Researcher: The site on this DUF2383 domain-containing protein from bacteria is mostly helical and rich in nonpolar side chains, with charged ones among them. How does a small binder cover the greasy surface while satisfying the polar groups?

The target sequence is: MKITSFPLPTQAMRQVGSPKPEPGPRQAETSGAGTPIDKVIRRAVPFETPTYERAAASRDEATVARLMQEAEAVHQKLCDLVTTLIRKQGISLNRLARLAGQGETDRAPRVELEALLGRHGELGVEAVSDRIIAFARALSGGDPSRITELREAIIQGFREAEAMLGYLPDISRHTHDRVMEKLDVWLAET

The starting binder, a two-helix minibinder, is: MRDRDRDEIEEELAEALFELFLNEMVYLRALARLLEAASSSSSSSARRSIARFISAFFQIIRRR

Structure prediction before any mutation:
């Protein structure tokens, strides 16, 4: 185990997409700018030291905790909105917008609601699928060999939700499909 | 834009919010399965939180 950070791998490395070079060496001079771990590791790189692996695991746990805090906040906002909807027959756009855009009091109510409800809103297909992928990456430690297992877990979760609800909402079917696409993208990165 | 237009907008918004609420529950179930697959101690705490979130959702729906 030692060094997964050996870039070597295939060196080639191919970083694929950018065999480009132009850079490489020359940039070394400005190295202070380009060496953070993101590239590095020189490969990615570096490595294989137990300290690196432990730091990565701690970072992944912190990422999961942050993602859970964000999920709790979104869940609470939705529960408040739906509770307001259920308690009243008439719904005021201003009241819903205030609940949806907490902290954004200077925007028009319709803009706040569209931010929540749209495809790019925090509850829309793109955001939810990104959150699922973010959890999957954090829980796997970024290990692409676990993608098949994680995909199966996600599929099972969607099927269980469908059984609980008696159907799968269209937005959830779109979310599922986007997650599958994003997992395929992640797999292709490897 | 009188009362009728407002009522239609409010109704469409209520339907959209409810669908998003259902999607959130679907998402939480998927997260629970991801956390089970990960099998770590931090996963246990997160799975308990998700169970609470799902339970709160059903309590809200049941109270209508």
């Amino acid at each position: 185990m030692k060094i997964t950070s050996f870039p070597l791998p295939t060196q080639a490395m191919r970083q694929v997409g950018s065999p480009k070079p132009e850079p490489g060496p020359r940039q070394a001079e400005t190295s202070g700018a380009g060496t953070p771990i993101d590239k590095v590791i020189r490969r990615a790189v570096p490595f294989e030291t137990p300290t690196y692996e432990r730091a990565a695991a701690s970072r992944d746990e912190a990422t999961v905790a942050r993602l859970m805090q964000e999920a709790e906040a979104v869940h609470q906002k939705l529960c408040d909105l739906v509770t307001t909807l259920i308690r009243k027959q008439g719904i005021s756009l201003n009241r819903l917008a205030r609940l949806a855009g907490q902290g954004e009091t200077d925007r028009a109510p319709r803009v706040e609601l569209e931010a929540l409800l749209g495809r790019h809103g925090e509850l829309g297909v793109e955001a939810v699928s990104d959150r699922i992928i973010a959890f999957a990456r954090a829980l796997s430690g970024g290990d692409p060999s676990r993608i098949t297992e994680l995909r199966e877990a996600i599929i099972q979760g969607f099927r269980e939700a469908e059984a609980m609800l008696g159907y799968l909402p269209d937005i959830s079917r779109h979310t599922h499909d986007r997650v599958m696409e994003k997992l395929d993208v992640w797999l292709a990165e490897t | 834009m009188r009362d009728r237009d407002r009522d239609e907008i409010e109704e469409e918004l209520a339907e959209a919010l409810f669908e998003l609420f259902l999607n959130e529950m679907v998402y939480l179930r998927a997260l629970a399965r991801l956390l089970e697959a990960a099998s770590s101690s931090s996963s246990s705490s997160a799975r308990r939180s998700i169970a609470r979130f799902i339970s709160a959702f059903f309590q809200i729906i049941r109270r209508r």

Modeller: Each design adds mutations to the template, the best binder so far. All structures and outcomes here are computed predictions, untested by experiment.

Researcher: What does M25Y+S43N+F53M do?

Modeller: In the first helix, M25 grazes target M164 and L165. In the second, S43 grazes target L139, while F53 lies against target E72 and H75, its backbone hydrogen-bonding to H75. Predicted binding is improved, and this becomes the template. Y25 packs against target A161, M164 and L165, N43 remains peripheral, and M53 keeps the packing without that hydrogen bond. Fuller coverage by the tyrosine ring may explain the gain, though no mutation is isolated.

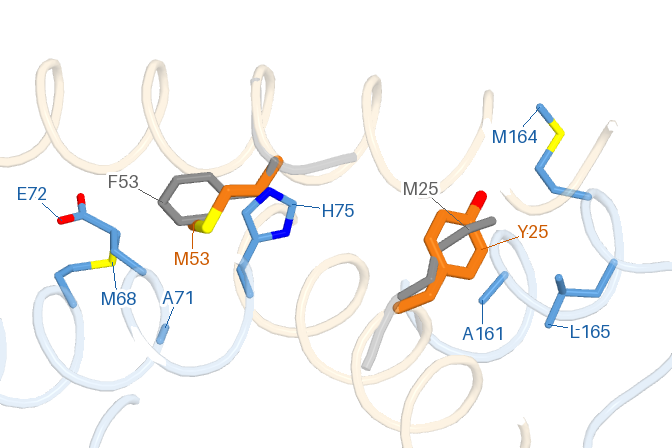
F53M and M25Y near target E72, H75, M164 and L165, with old side chains gray, new ones orange and target residues blue. The close-ups each come from a single predicted structure, whose polar contacts are dashed; the text counts only contacts that most of the models share.

Researcher: And L28S+R29W?

Modeller: L28 only brushes target H75, and R29 rests on target G157 and A161. Predicted affinity is about the same, so the template stays. S28 has no consistent contact, while W29 also reaches target E160 and M164. The larger footprint brings no evident benefit, unless losing the leucine cancels it.

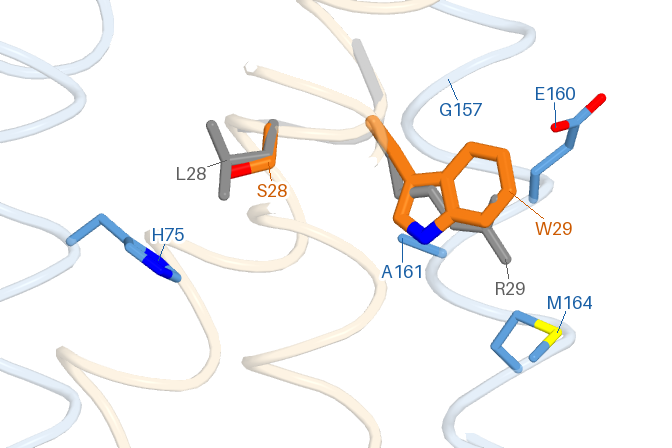
R29W and L28S with target H75, G157, E160, A161 and M164.

Researcher: What about N23V+A30L+L31P?

Modeller: N23 sits against target I171 and S172, hydrogen-bonding to the serine. A30 touches target F158, and L31 touches target F135. Predicted binding is far weaker, and the mutations are dropped. No reliable bound arrangement emerges, so the reasons rest on chemistry: valine cannot make that hydrogen bond, leucine may crowd a space suited to alanine, and proline disrupts helices.

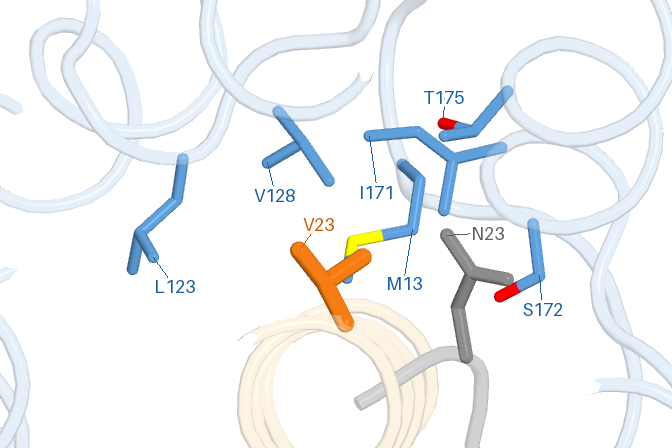
N23V with target I171, S172 and T175.

Researcher: How does L22Y+Y25I fare?

Modeller: L22 contacts target L165 and P169, beside the patch from target A161 to L165 that Y25 covers. Predicted affinity is much lower, so the template holds. Y22 adds target Y167, but I25 misses target M164. The binder shifts, taking its F21 off target L78 and V82 and its V26 off target L168. Redistributing bulk between these neighbours may unseat the helix.

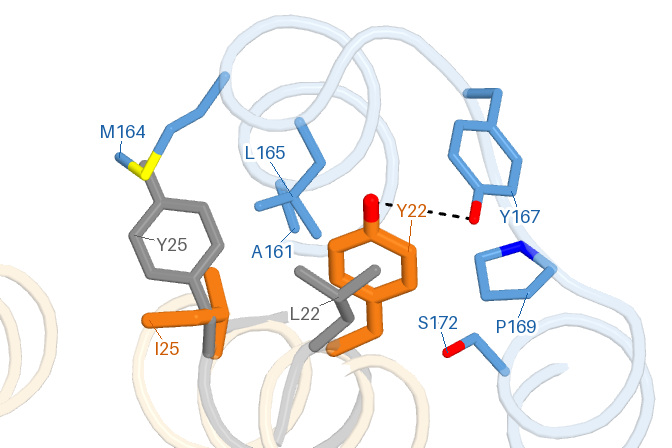
L22Y and Y25I with target A161, M164, L165, Y167 and P169.

Researcher: What happens with S49E+F57Y in the second helix?

Modeller: S49 hydrogen-bonds to target E72, and F57 just reaches target H75. Predicted binding is essentially unchanged, and neither mutation is kept. In a shifted pose, Y57 packs against target H75 and C79. E49 meets target M68 but puts a negative charge near target E72, so repulsion may offset the added packing.

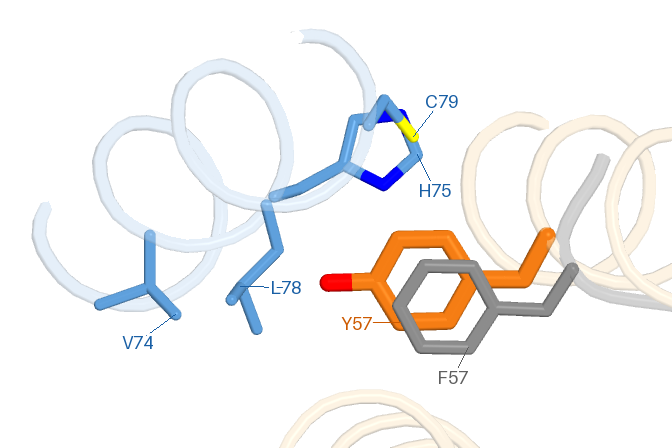
F57Y with target V74, H75, L78 and C79.

Researcher: And L17I+Y25W?

Modeller: L17 nestles against target L81 and L96, while Y25 covers target A161, M164 and L165. This design has weaker predicted binding and is set aside. The binder moves, and I17 touches target L85 instead, while W25 keeps the tyrosine's partners. Isoleucine branches closer to the backbone and may fit less well, though the bigger ring could also force the shift.

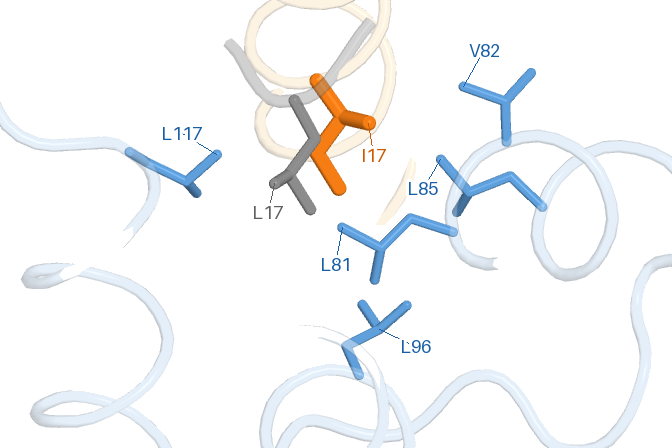
L17I with target L81, V82, L85, L96 and L117.

Researcher: What do the methionines in L31M+A38M do?

Modeller: L31 leans on target F135, and A38, in the loop between the binder's helices, touches only target L139. Predicted affinity is higher, making this the new template. M31 retains its partner, while M38 spreads across target L139, S140, R146, E149 and L150. A long, flexible side chain can follow a surface that alanine cannot reach, which suggests M38 contributes, although the pair is not separated.

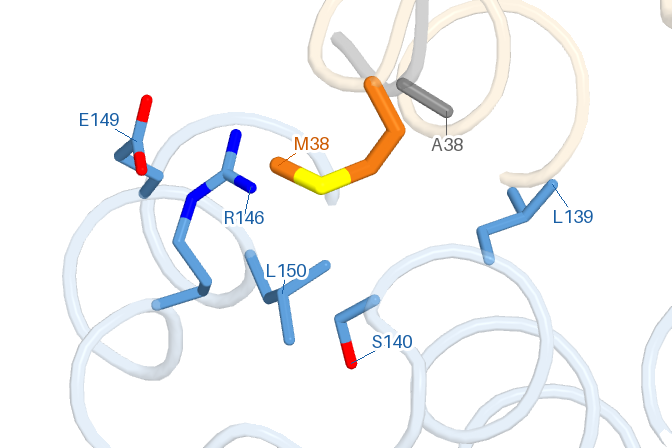
A38M with target L139, S140, R146, E149 and L150.

Researcher: What about replacing glutamates with E19W+E24V?

Modeller: E19 lies against target I171, and E24 against target V74 and L78. Predicted binding is reduced, so both glutamates stay. W19 adds target P169, and V24 trades target V74 for L123. These contacts don't explain the decline. Valine's modest helix-forming tendency, or the loss of polar groups, could matter.

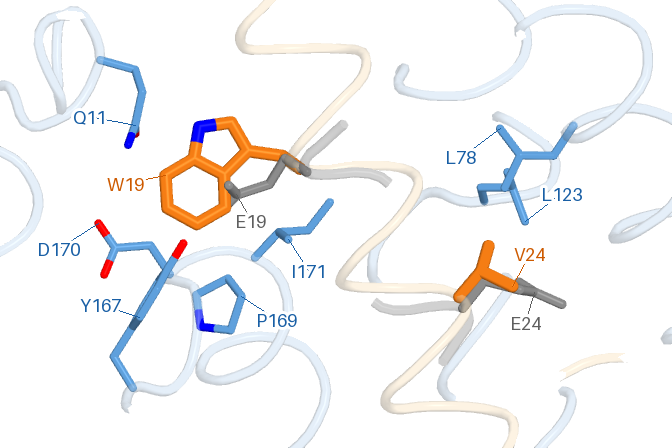
E19W and E24V with target L78, L123, P169 and I171.

Researcher: How does Y25F+S49D compare?

Modeller: Y25 occupies the patch around target M164, and S49 has its hydrogen bond to target E72. There is little change in predicted affinity, and the template remains. F25 covers the same residues, suggesting the hydroxyl is dispensable. D49 gives up the hydrogen bond and sits near a like charge, yet the design tolerates this, as with glutamate earlier.

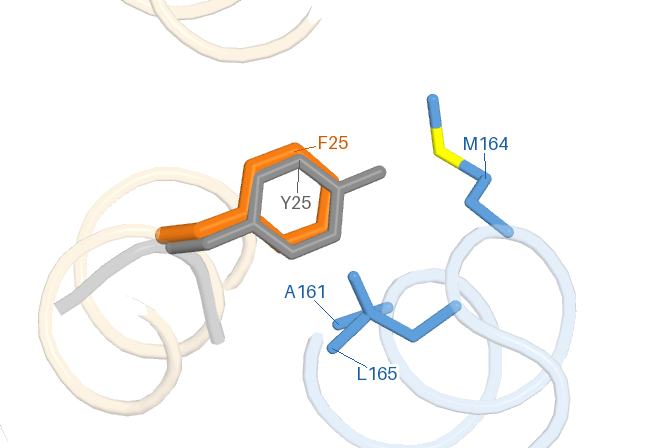
Y25F with target A161, M164 and L165.

Researcher: And the smaller side chains of L22A+L34V?

Modeller: L22 spans target L165 and P169, and L34 sits among target F135, A136, L150 and I154. Predicted binding is weaker, and both leucines are retained. A22 keeps only target P169, while V34 holds its partners and adds target L139. The pose shifts, pulling binder A14 off target L85 and binder L17 off target L81 and V82. The helix may resettle around the smaller residues at the expense of packing elsewhere.

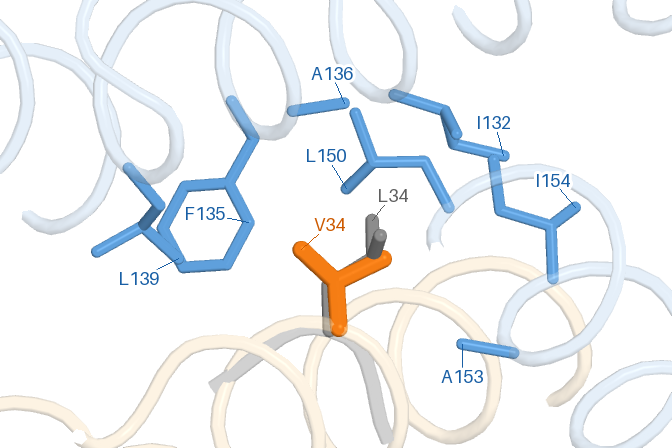
L34V with target F135, A136, L139, L150 and I154.

Researcher: What comes of R29M+L35H?

Modeller: In this template, R29 rests on target G157 and A161 and forms a salt bridge with target E160. L35 packs against target F135 and L139. Predicted affinity is lower, so neither is adopted. M29 still packs there but cannot pair charges. H35 keeps the leucine's partners and hydrogen-bonds to target R59. Since a design with uncharged W29 holds level, a polar histidine on a greasy patch is a plausible cause, though the lost salt bridge may contribute.

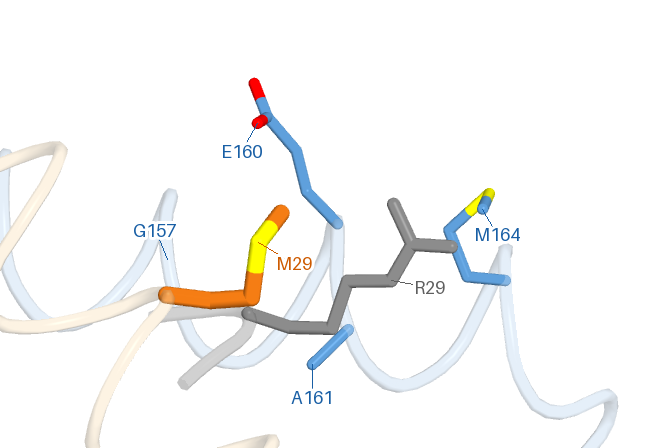
R29M with target G157, E160, A161 and M164.

Researcher: What about L20H+S49R?

Modeller: L20 contacts target L117 and L123, and S49 hydrogen-bonds to target E72. Predicted binding is stronger, and the template takes both mutations. H20 preserves the packing, adds target I171 and hydrogen-bonds to the backbone of target L117. R49 lies along target M68 and forms a salt bridge with target E72. Each seems to combine packing with a matched polar partner. Because designs with acidic residues at binder position 49 hold level, charge there may be only part of the explanation.

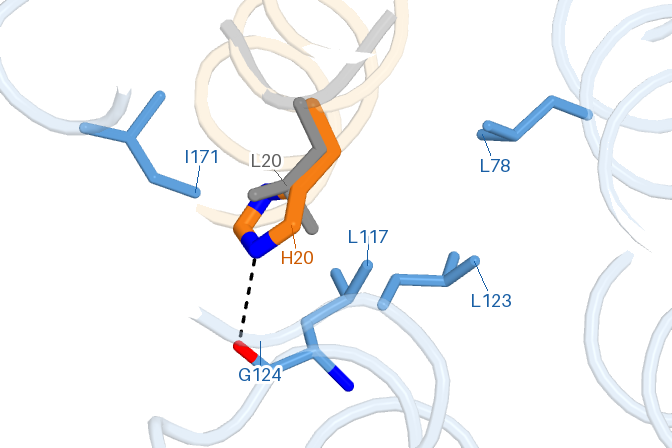
L20H, with the old binder laid onto the new pose, near target L117, L123 and I171.

Researcher: And N23P+I50V?

Modeller: N23 packs against target I171 and S172 and now hydrogen-bonds to both S172 and T175 of the target. I50 touches target M68. Predicted binding is greatly reduced, and the design is discarded. V50 keeps its contact, but P23, against target P169 and I171, makes neither hydrogen bond. The binder shifts, and its I9, E10 and A14 lose their partners. The missing bonds and a proline within the helix are the likeliest causes.

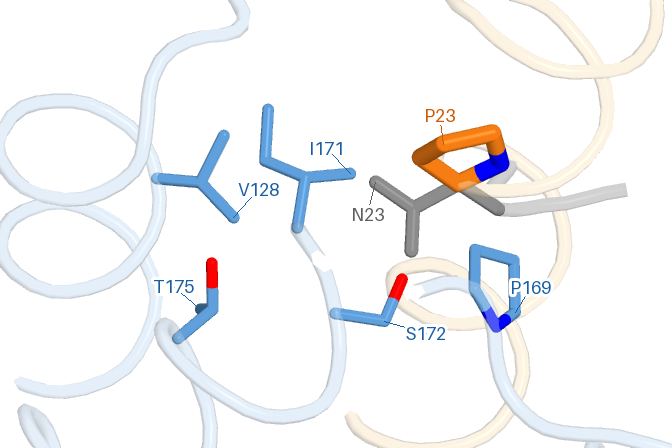
N23P with target P169, I171, S172 and T175.

Researcher: What does I9L+L22V do?

Modeller: I9 touches target R110, and L22 bridges target L165 and P169. Predicted affinity stays roughly level, leaving the template in place. L9 adds target L93, while V22 lets go of target L165, and binder E19 loses its hydrogen bonds to the target backbone. Gains and losses may balance. This also suggests that losing target L165 is not enough to explain the earlier L22A+L34V result.

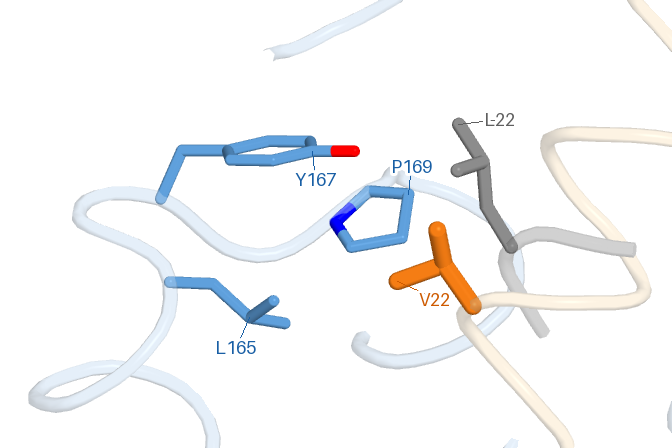
L22V with target L165, Y167 and P169.

Researcher: And A16E+R64L?

Modeller: A16 skims target L117, and R64, at the binder's tail, touches target I86. Predicted binding is much the same, so these are not carried forward. E16 packs against target L117, and L64 keeps the arginine's partner. Both positions may be too peripheral for these changes to matter.

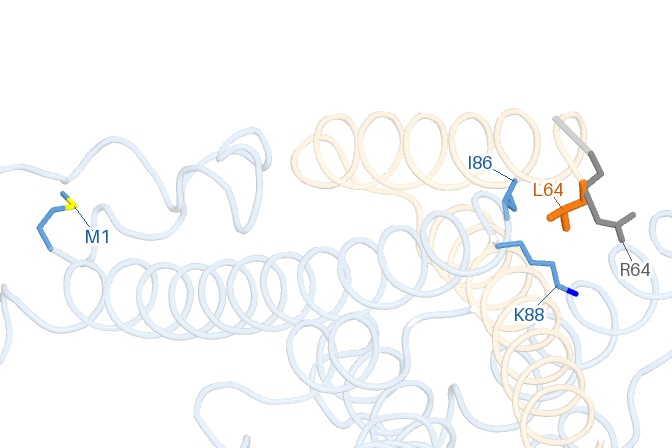
R64L with target M1, I86 and K88.

Researcher: Which design is best overall?

Modeller: The one carrying L20H+M25Y+L31M+A38M+S43N+S49R+F53M. Its predicted binding is far stronger than the starting binder's, and its interface is modelled with confidence.

Its sequence is: MRDRDRDEIEEELAEALFEHFLNEYVYLRAMARLLEAMSSSSNSSARRRIARMISAFFQIIRRR

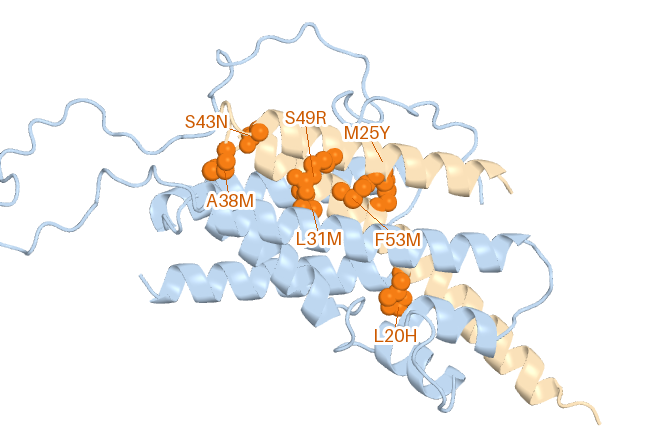
The whole final complex, with the target pale blue, the binder pale orange and side chains that differ from the start as orange spheres.

Researcher: So what does this target want from a binder?

Modeller: The predictions favor an intact first helix carrying most of the interface, although mutations made together leave individual roles uncertain. On the binder, they favor leucine at 17, 34 and 35, with F21, V26, Y27 and A30 completing the nonpolar face. Position 22 suits leucine or valine, and 25 suits tyrosine or phenylalanine over target M164 and L165. Methionine fits at 31 and 53, and at 38 it reaches from target L139 to L150.

They also favor polar side chains with specific partners: binder H20 to the backbone of target L117, binder N23 to target S172 and T175, binder R29 and R33 to target E160, and binder R49 to target E72.

They argue against proline in the first helix, replacing binder N23, shrinking binder positions 22 and 34 together, and stripping both binder E19 and E24 of their charge. Extra contact alone does not reliably raise predicted affinity, especially when it displaces the helix from its existing packing.